The binder, an antibody Fv, covered a surface of the DUF4325 domain-containing protein from Clostridium bornimense built from an N-terminal strand, the turn after it, and a helix bearing both acidic and hydrophobic side chains. All structures and outcomes here came from computation, not experiment.

Target: MVKLIVKNITGGNTSQDEATLLKQIIYENLEEYIELDFLGMDKIPSTFFFTLFSDLIYNKGRNFIIDKIKITNLKNPDAYNRMINGTNF

Starting design: VH: EVQLVESGGGLVQPGGSLRLSCVASGLTISKYSMSWVRQAPGKGLEWVSAILRSFGIKYYSDSVKGRFTISRDSSMNTLYLQMDSLRVEDTAVYFCARLALYYNYRLNVLHYAFDYWGQGTLVTVSS VL: QSVVTQPPSVSAAPGQKVTISCSGGSFDRPGFGVSWYQQLPGTAPKLLIYDNNKRPSGIPDRFSGSKSGTSATLDITGLQTGDEADYYCGTFGKPPSYWVFGGGTKLTVL

Predicted complex (target, then binder):
Amino acid sequence: MVKLIVKNITGGNTSQDEATLLKQIIYENLEEYIELDFLGMDKIPSTFFFTLFSDLIYNKGRNFIIDKIKITNLKNPDAYNRMINGTNF
Amino acid sequence: EVQLVESGGGLVQPGGSLRLSCVASGLTISKYSMSWVRQAPGKGLEWVSAILRSFGIKYYSDSVKGRFTISRDSSMNTLYLQMDSLRVEDTAVYFCARLALYYNYRLNVLHYAFDYWGQGTLVTVSS
Amino acid sequence: QSVVTQPPSVSAAPGQKVTISCSGGSFDRPGFGVSWYQQLPGTAPKLLIYDNNKRPSGIPDRFSGSKSGTSATLDITGLQTGDEADYYCGTFGKPPSYWVFGGGTKLTVL
């Protein structure tokens, strides 16, 4: 399992450019199980998760992400859960 | 022993096209992220393009996006760079390189390095 | 590419020490390391340092690296004439770049 400390990768920023950077790193590590650790970050906008996962959802499906990626220390899990379960909120 | 051997460079006029090849031995090219890096005469290194090991996702520097296409042929163990709409500023030695990932499980830190390089092939774009 | 700054040149006599600095780019993030490359005249670059301070097999310990805050350094001790080369730092690029190199430092051994 590869643990990605999101704050250390994005500098705590949730802009679309930083989501694109994190997406590239996730793609480099998809042969492993991945933990995304949001420790030290505030609430994450739904647009960040959409930028991060939309292409992977389209190409591999939501179940692939659920199986491969574990989310930890997220202050607003409902935003992620709605996206990954097929709702926009 | 790992070897990367580039070919396909040459003289071409602006607006022309070239296809570069990089034949690998001692590694399976599809198991690694691979990259093209260029160096204009008397200048520093410039990253050009990468193809990821996972899903073959492709990245391009802004200077070449829309004009260059990276690809690979796993059966020939070869990396390609198709260069279209060439400009004088594309004049450079083009290196093929492997991007290696080093993960520190104790610190949870990812490090990337180009650990193998070809010797390069020269592309000259002039009238 | 994002700007990564290195001094354009350094020089010292055989047996002495030089330090080459690298700053800017994405290595201001704790999640990324810096790598260093040696390019001898007329040759391809060679990996010299990875993971900030680690040497590949075959690289002597007179080459050392460090990263602190937003800057990284390469130290070369016991300089030899064969160390005359261009030296580049590199790191994973911030968007829109995938990878970024410093501008390079020419080392002259007097």

Numbering is sequential along each chain. Binder residues are marked HC (heavy chain) or LC (light chain), and unmarked residues are the target's. Each trial modified the incumbent, the best design up to that point.

## Trial 1: LC F32D

LC F32D greatly weakened predicted binding. The phenylalanine had rested on I9, L21 and I25, and the variant could not be placed reliably. A carboxylate probably suited this hydrophobic patch poorly, covering less of it and paying to shed water.

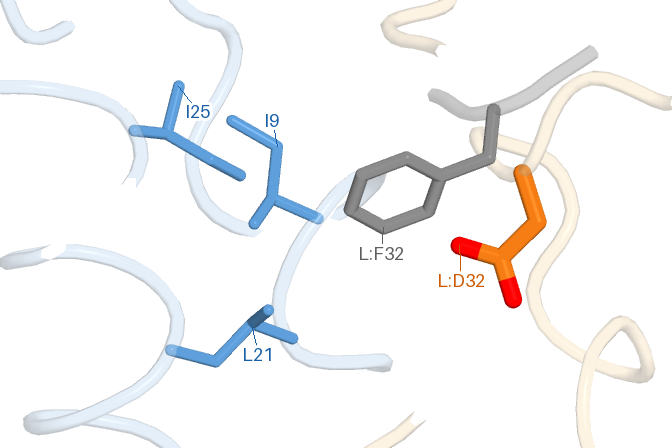
LC F32D overlaid on the earlier pose near I9, L21 and I25, with the old side chain gray, the new one orange and target residues blue. Only one of the repeated predictions is pictured each time, with dashes for its possible hydrogen bonds; a bond that most other predictions lack is treated as absent in the text.

## Trial 2: HC L52Y + HC Y103F + LC F32Y

With HC L52Y + HC Y103F + LC F32Y, the computed verdict was severe impairment. No dependable pose emerged. HC L52 had lain against Y27 and E28, while HC Y103 had touched V2 and hydrogen-bonded to the K3 backbone. Crowding, a lost hydroxyl, or a new hydroxyl against the hydrophobic patch could each have contributed.

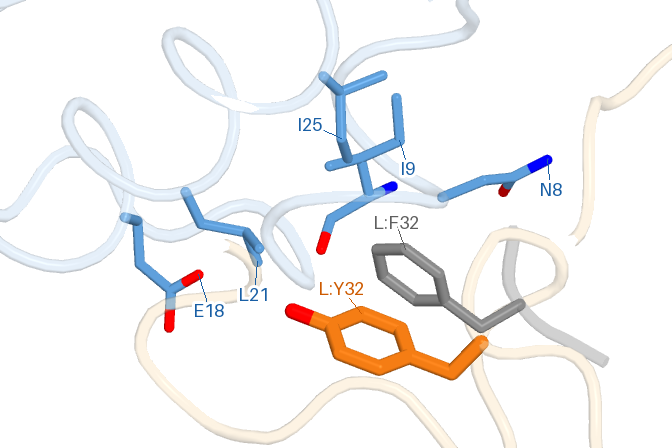
LC F32Y overlaid on the earlier pose near I9, L21 and I25.

## Trial 3: HC Y103L + LC R29L

Predicted affinity after HC Y103L + LC R29L stood far below the incumbent's. The pose was again uncertain. LC R29 had hydrogen-bonded to the I9 and T10 backbone and formed a salt bridge with E18. Leucine side chains can supply neither these bonds nor the one from HC Y103, though the two mutations' shares were unknown.

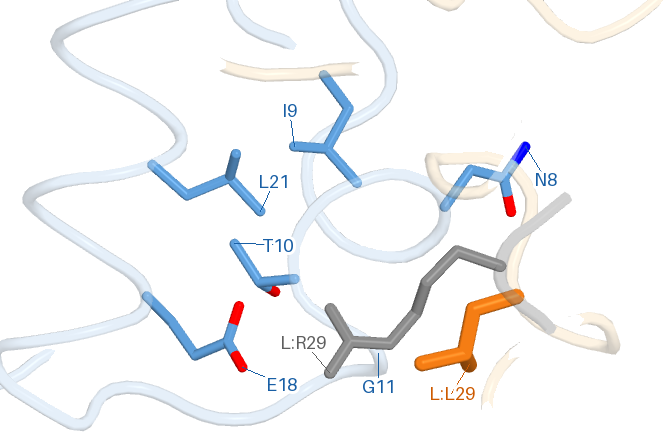
LC R29L overlaid on the earlier pose near I9, T10 and E18.

## Trial 4: HC R53A

When HC R53A was introduced, modelled binding was weakened. The arginine had hydrogen-bonded to the E28 backbone, and the variant had no trustworthy pose. Losing a long, positive donor beside an acidic helix end was a plausible cause.

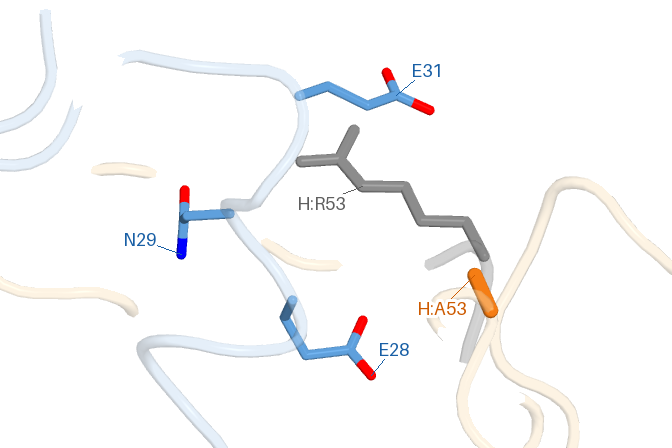
HC R53A near E28, N29 and E31.

## Trial 5: HC I57Y + HC L101R + LC Y98T

Under HC I57Y + HC L101R + LC Y98T, predicted binding was better. HC L101 had only grazed N29, whereas arginine hydrogen-bonded to it and paired with E32. HC Y57 kept the contact with Y27, and LC T98 gave up a hydrogen bond to E28. The new charge pair was an attractive explanation, but was not isolated. All three mutations entered the incumbent.

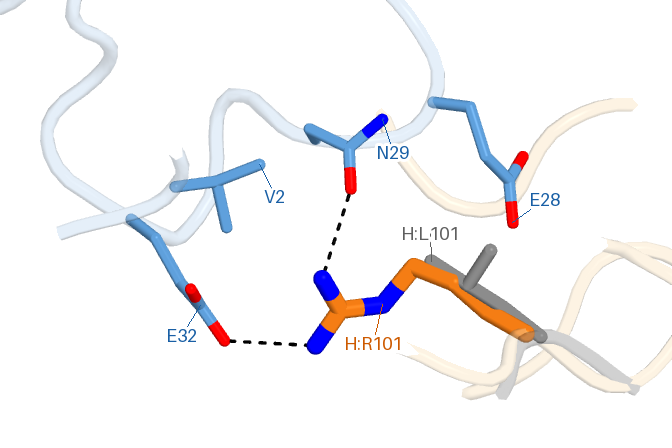
HC L101R near N29 and E32.

## Trial 6: HC L110A + HC Y112R

On this prediction, HC L110A + HC Y112R made binding little different. Alanine largely surrendered the packing on L4 and N29. HC R112 gained a salt bridge with E28 but dropped the tyrosine's hydrogen bond to N29, and HC R101 lost its pairing with E32. Gains and losses may have cancelled, and the incumbent stayed.

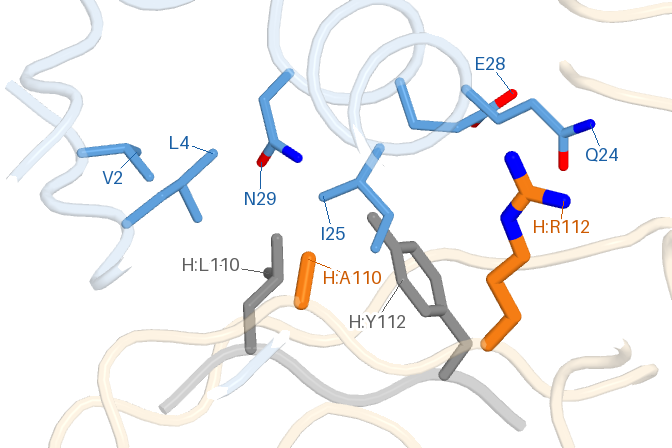
HC Y112R and HC L110A near L4, E28 and N29.

## Trial 7: HC F55Q + LC F92G + LC P95W

HC F55Q + LC F92G + LC P95W sharply weakened predicted binding. HC F55 had nestled against L30, K60 and F64, LC F92 against L21 and I25, and LC P95 against D17, E18 and L21. With no reliable pose, I could only suspect the removal of two aromatic contacts, or the bulk of tryptophan.

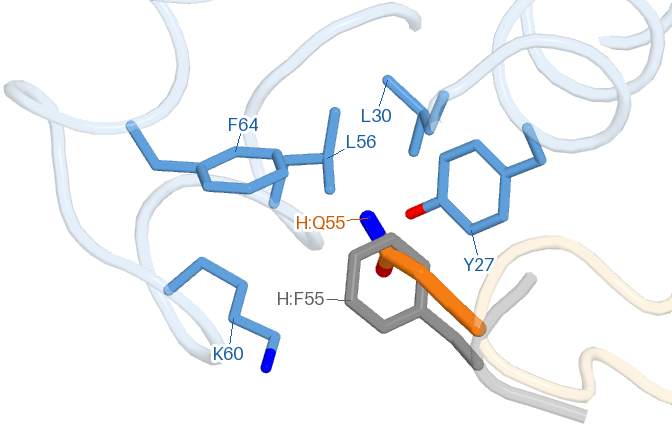
HC F55Q overlaid on the earlier pose near L30, K60 and F64.

## Trial 8: HC L52V + LC P30R + LC P95A

For HC L52V + LC P30R + LC P95A, the computed verdict was impairment. HC V52 still touched Y27 and E28. LC R30 left the proline's contact with N8 and reached E18 and the I9 backbone, but LC R29 lost its own bond to I9, suggesting competition between the arginines. LC A95 retained only D17, no longer covering E18 or L21.

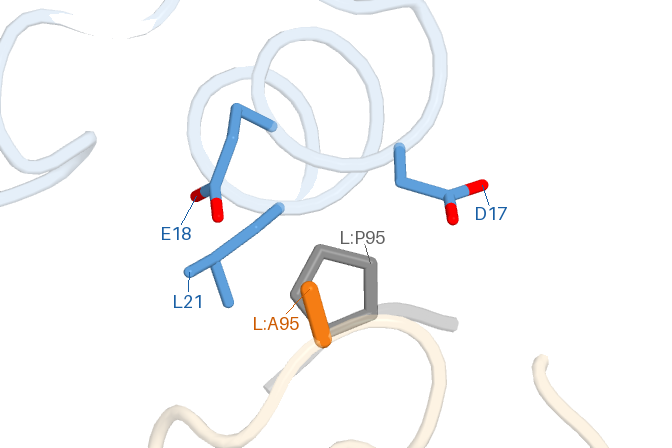
LC P95A near D17, E18 and L21.

## Trial 9: HC Y59A + HC Y112T + LC P95S

Modelled affinity after HC Y59A + HC Y112T + LC P95S fell well below the incumbent's. HC Y59 had touched Q24, and HC Y112 had engaged E28 and N29. Neither replacement held a lasting contact, and LC S95 reached only D17. The short side chains apparently left too much of the helix uncovered.

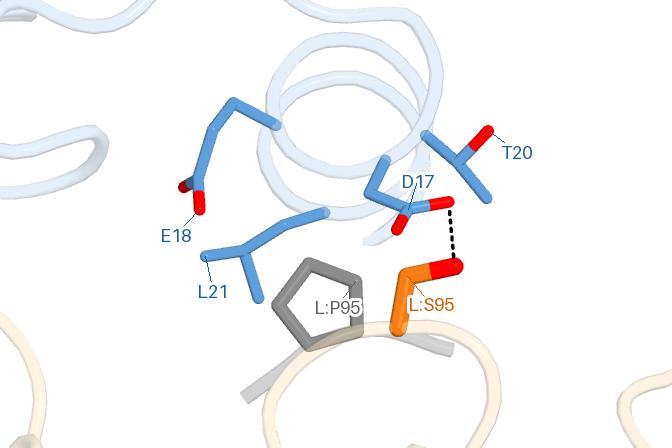
LC P95S near D17, E18 and L21.

## Trial 10: HC L110I + LC T98Y

When HC L110I + LC T98Y was introduced, predicted binding improved greatly. The restored tyrosine recovered its hydrogen bond to E28, beyond threonine's reach. HC I110 lay on V2 and L4 instead of L4 and N29, perhaps a better hydrophobic fit to the strand. HC R53 also gained a salt bridge with E32. Neither mutation could claim sole credit, and both joined the incumbent.

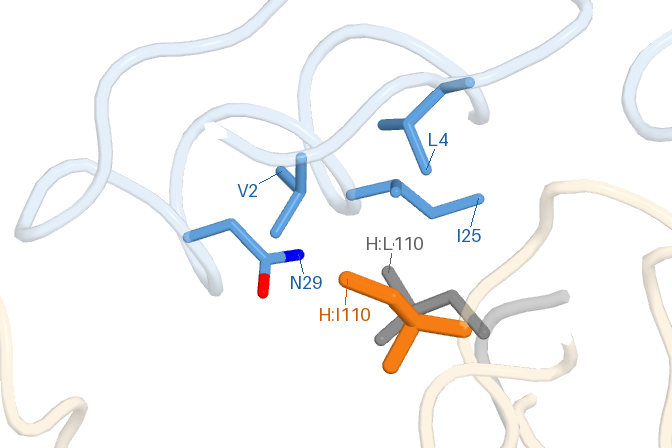
HC L110I near V2, L4 and N29.

## Trial 11: HC S54T + HC Y103W + LC R29Y

Under HC S54T + HC Y103W + LC R29Y, computed binding was much worse. HC T54 bonded to the backbone of Y27 rather than L30 and E31. HC W103 only brushed K3, losing the backbone bond and the V2 contact. LC Y29 hydrogen-bonded to E18 but lacked arginine's charge and its bonds to I9 and T10. Any of these changes could have mattered.

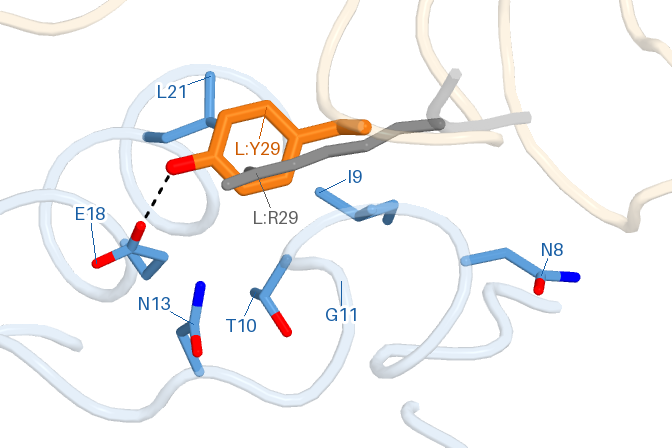
LC R29Y near I9, T10, G11 and E18.

## Trial 12: HC Y57F + HC Y112D + LC G31F

On this prediction, HC Y57F + HC Y112D + LC G31F made binding far weaker. The pose was unresolved. HC D112 would bring negative charge toward E28, and a ring replacing LC G31 might disturb its main-chain hydrogen bond with N8. The effect of removing the hydroxyl from HC Y57, which had rested on Y27, could not be separated.

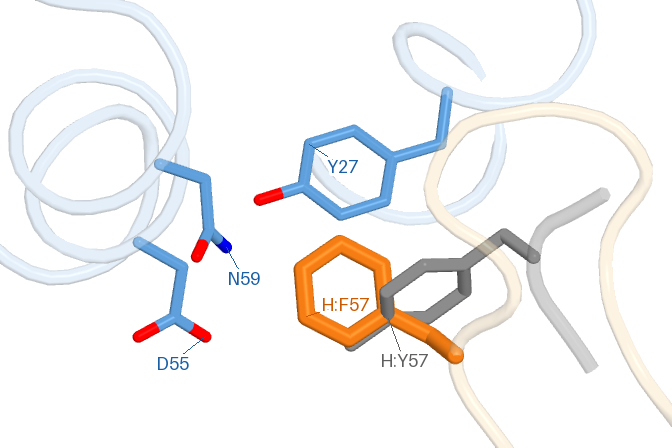
HC Y57F near Y27, D55 and N59.

## Trial 13: HC S54T

HC S54T alone greatly weakened predicted binding. As in trial 11, serine's bonds to the L30 and E31 backbone gave way to a bond to Y27, and HC R53 lost its salt bridge with E32. The extra methyl group seemed enough to shift this loop's fit.

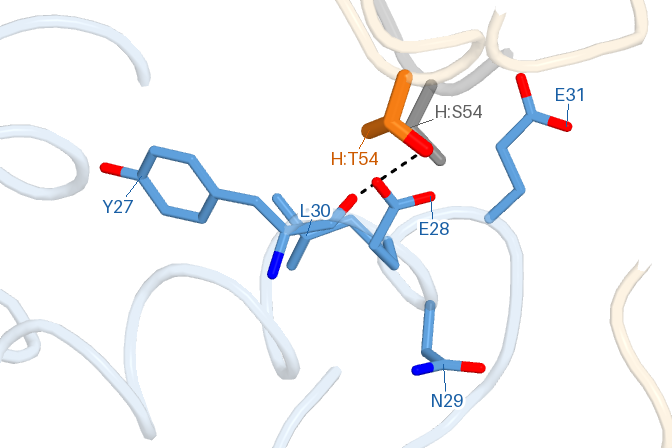
HC S54T near Y27, L30 and E31.

## Trial 14: LC R29E

With LC R29E, the computed verdict was heavy impairment. The bonds to I9 and T10 and the packing on T10 and G11 disappeared, and the salt bridge with E18 became a close approach of like charges. This site evidently preferred a positive hydrogen-bond donor, consistent with trials 3 and 11.

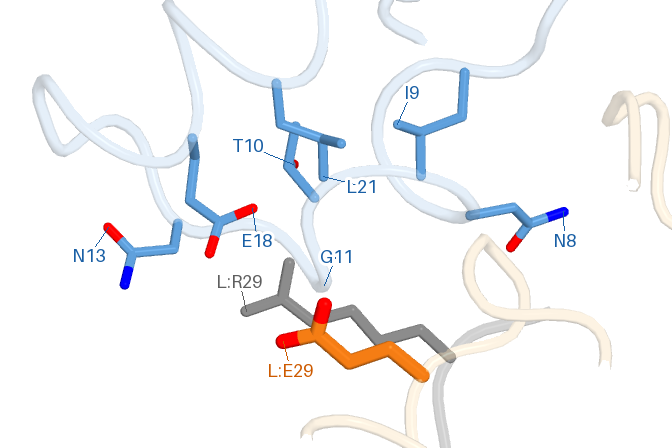
LC R29E near I9, T10, G11 and E18.

## Trial 15: HC N108Y

Predicted affinity after HC N108Y stood above the incumbent's. Tyrosine preserved asparagine's main-chain hydrogen bond and packing with I5, and added contact with K3. The ring probably covered more of the strand without disturbing the backbone pairing. This variant became the incumbent.

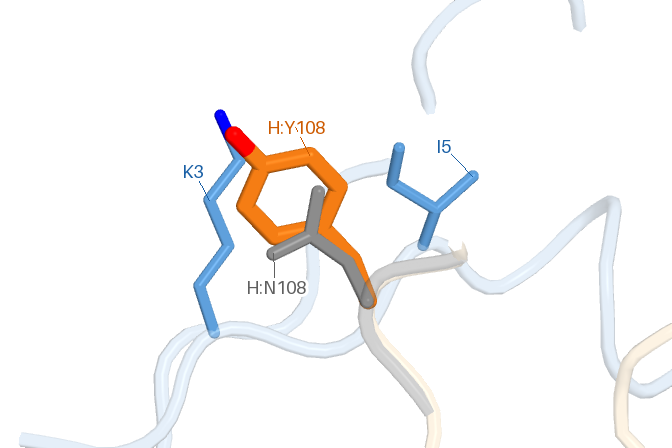
HC N108Y near K3 and I5.

## Trial 16: HC L52F + LC Y98L

When HC L52F + LC Y98L was introduced, modelled binding was essentially unchanged. HC F52 kept the contacts with Y27 and E28. LC L98 traded the hydrogen bond to E28 for packing on Q24, while HC R53 picked up a salt bridge with E28, possibly compensating. The incumbent was retained.

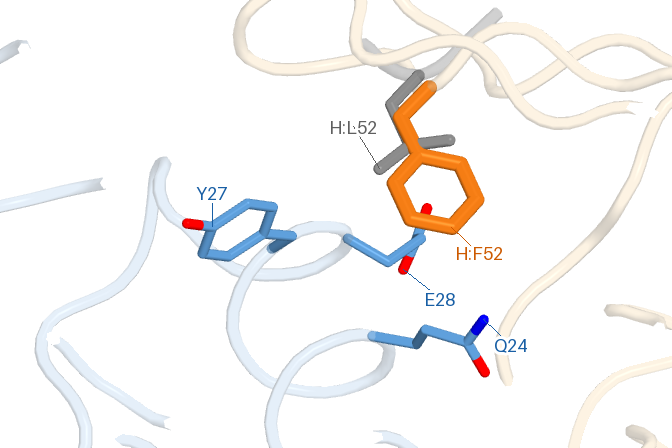
HC L52F near Q24, Y27 and E28.

## What the predictions favor

The best design came from trial 15 and differed from the start by HC I57Y + HC L101R + HC N108Y + HC L110I. Its pose was confidently modelled and its predicted binding was far stronger.

Final design: VH: EVQLVESGGGLVQPGGSLRLSCVASGLTISKYSMSWVRQAPGKGLEWVSAILRSFGYKYYSDSVKGRFTISRDSSMNTLYLQMDSLRVEDTAVYFCARLARYYNYRLYVIHYAFDYWGQGTLVTVSS VL: QSVVTQPPSVSAAPGQKVTISCSGGSFDRPGFGVSWYQQLPGTAPKLLIYDNNKRPSGIPDRFSGSKSGTSATLDITGLQTGDEADYYCGTFGKPPSYWVFGGGTKLTVL

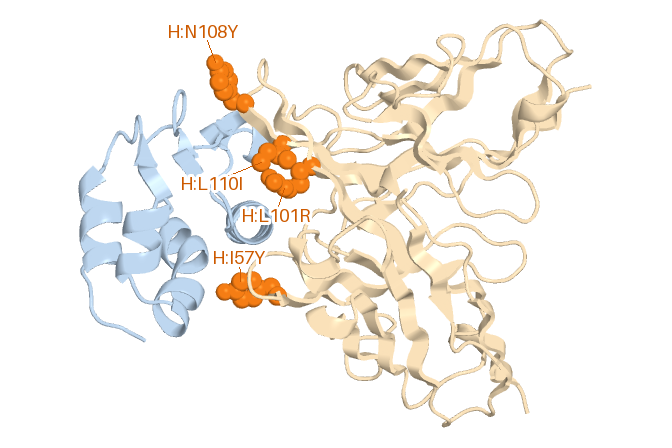
The final complex, with the target pale blue, the binder pale orange and side chains differing from the start as orange spheres.

The predictions favored positive side chains facing the acidic residues: LC R29 at E18, and HC R53 and HC R101 at E32. They also favored hydrophobic cover, with LC F32 and LC F92 on the patch around L21 and I25, HC F55 on L30 and F64, and HC Y108 and HC I110 along the strand. Small HC S54 fitted the helix end, and HC Y103 bonded to the K3 backbone. HC Y112 and LC Y98 engaged E28, though each could be replaced in a suitable combination.

The clearest things to avoid were acid in place of LC R29 or LC F32, branching at HC S54, and truncation of HC R53. Shrinking several helix-facing side chains together also fared badly, although those trials could not single out a position.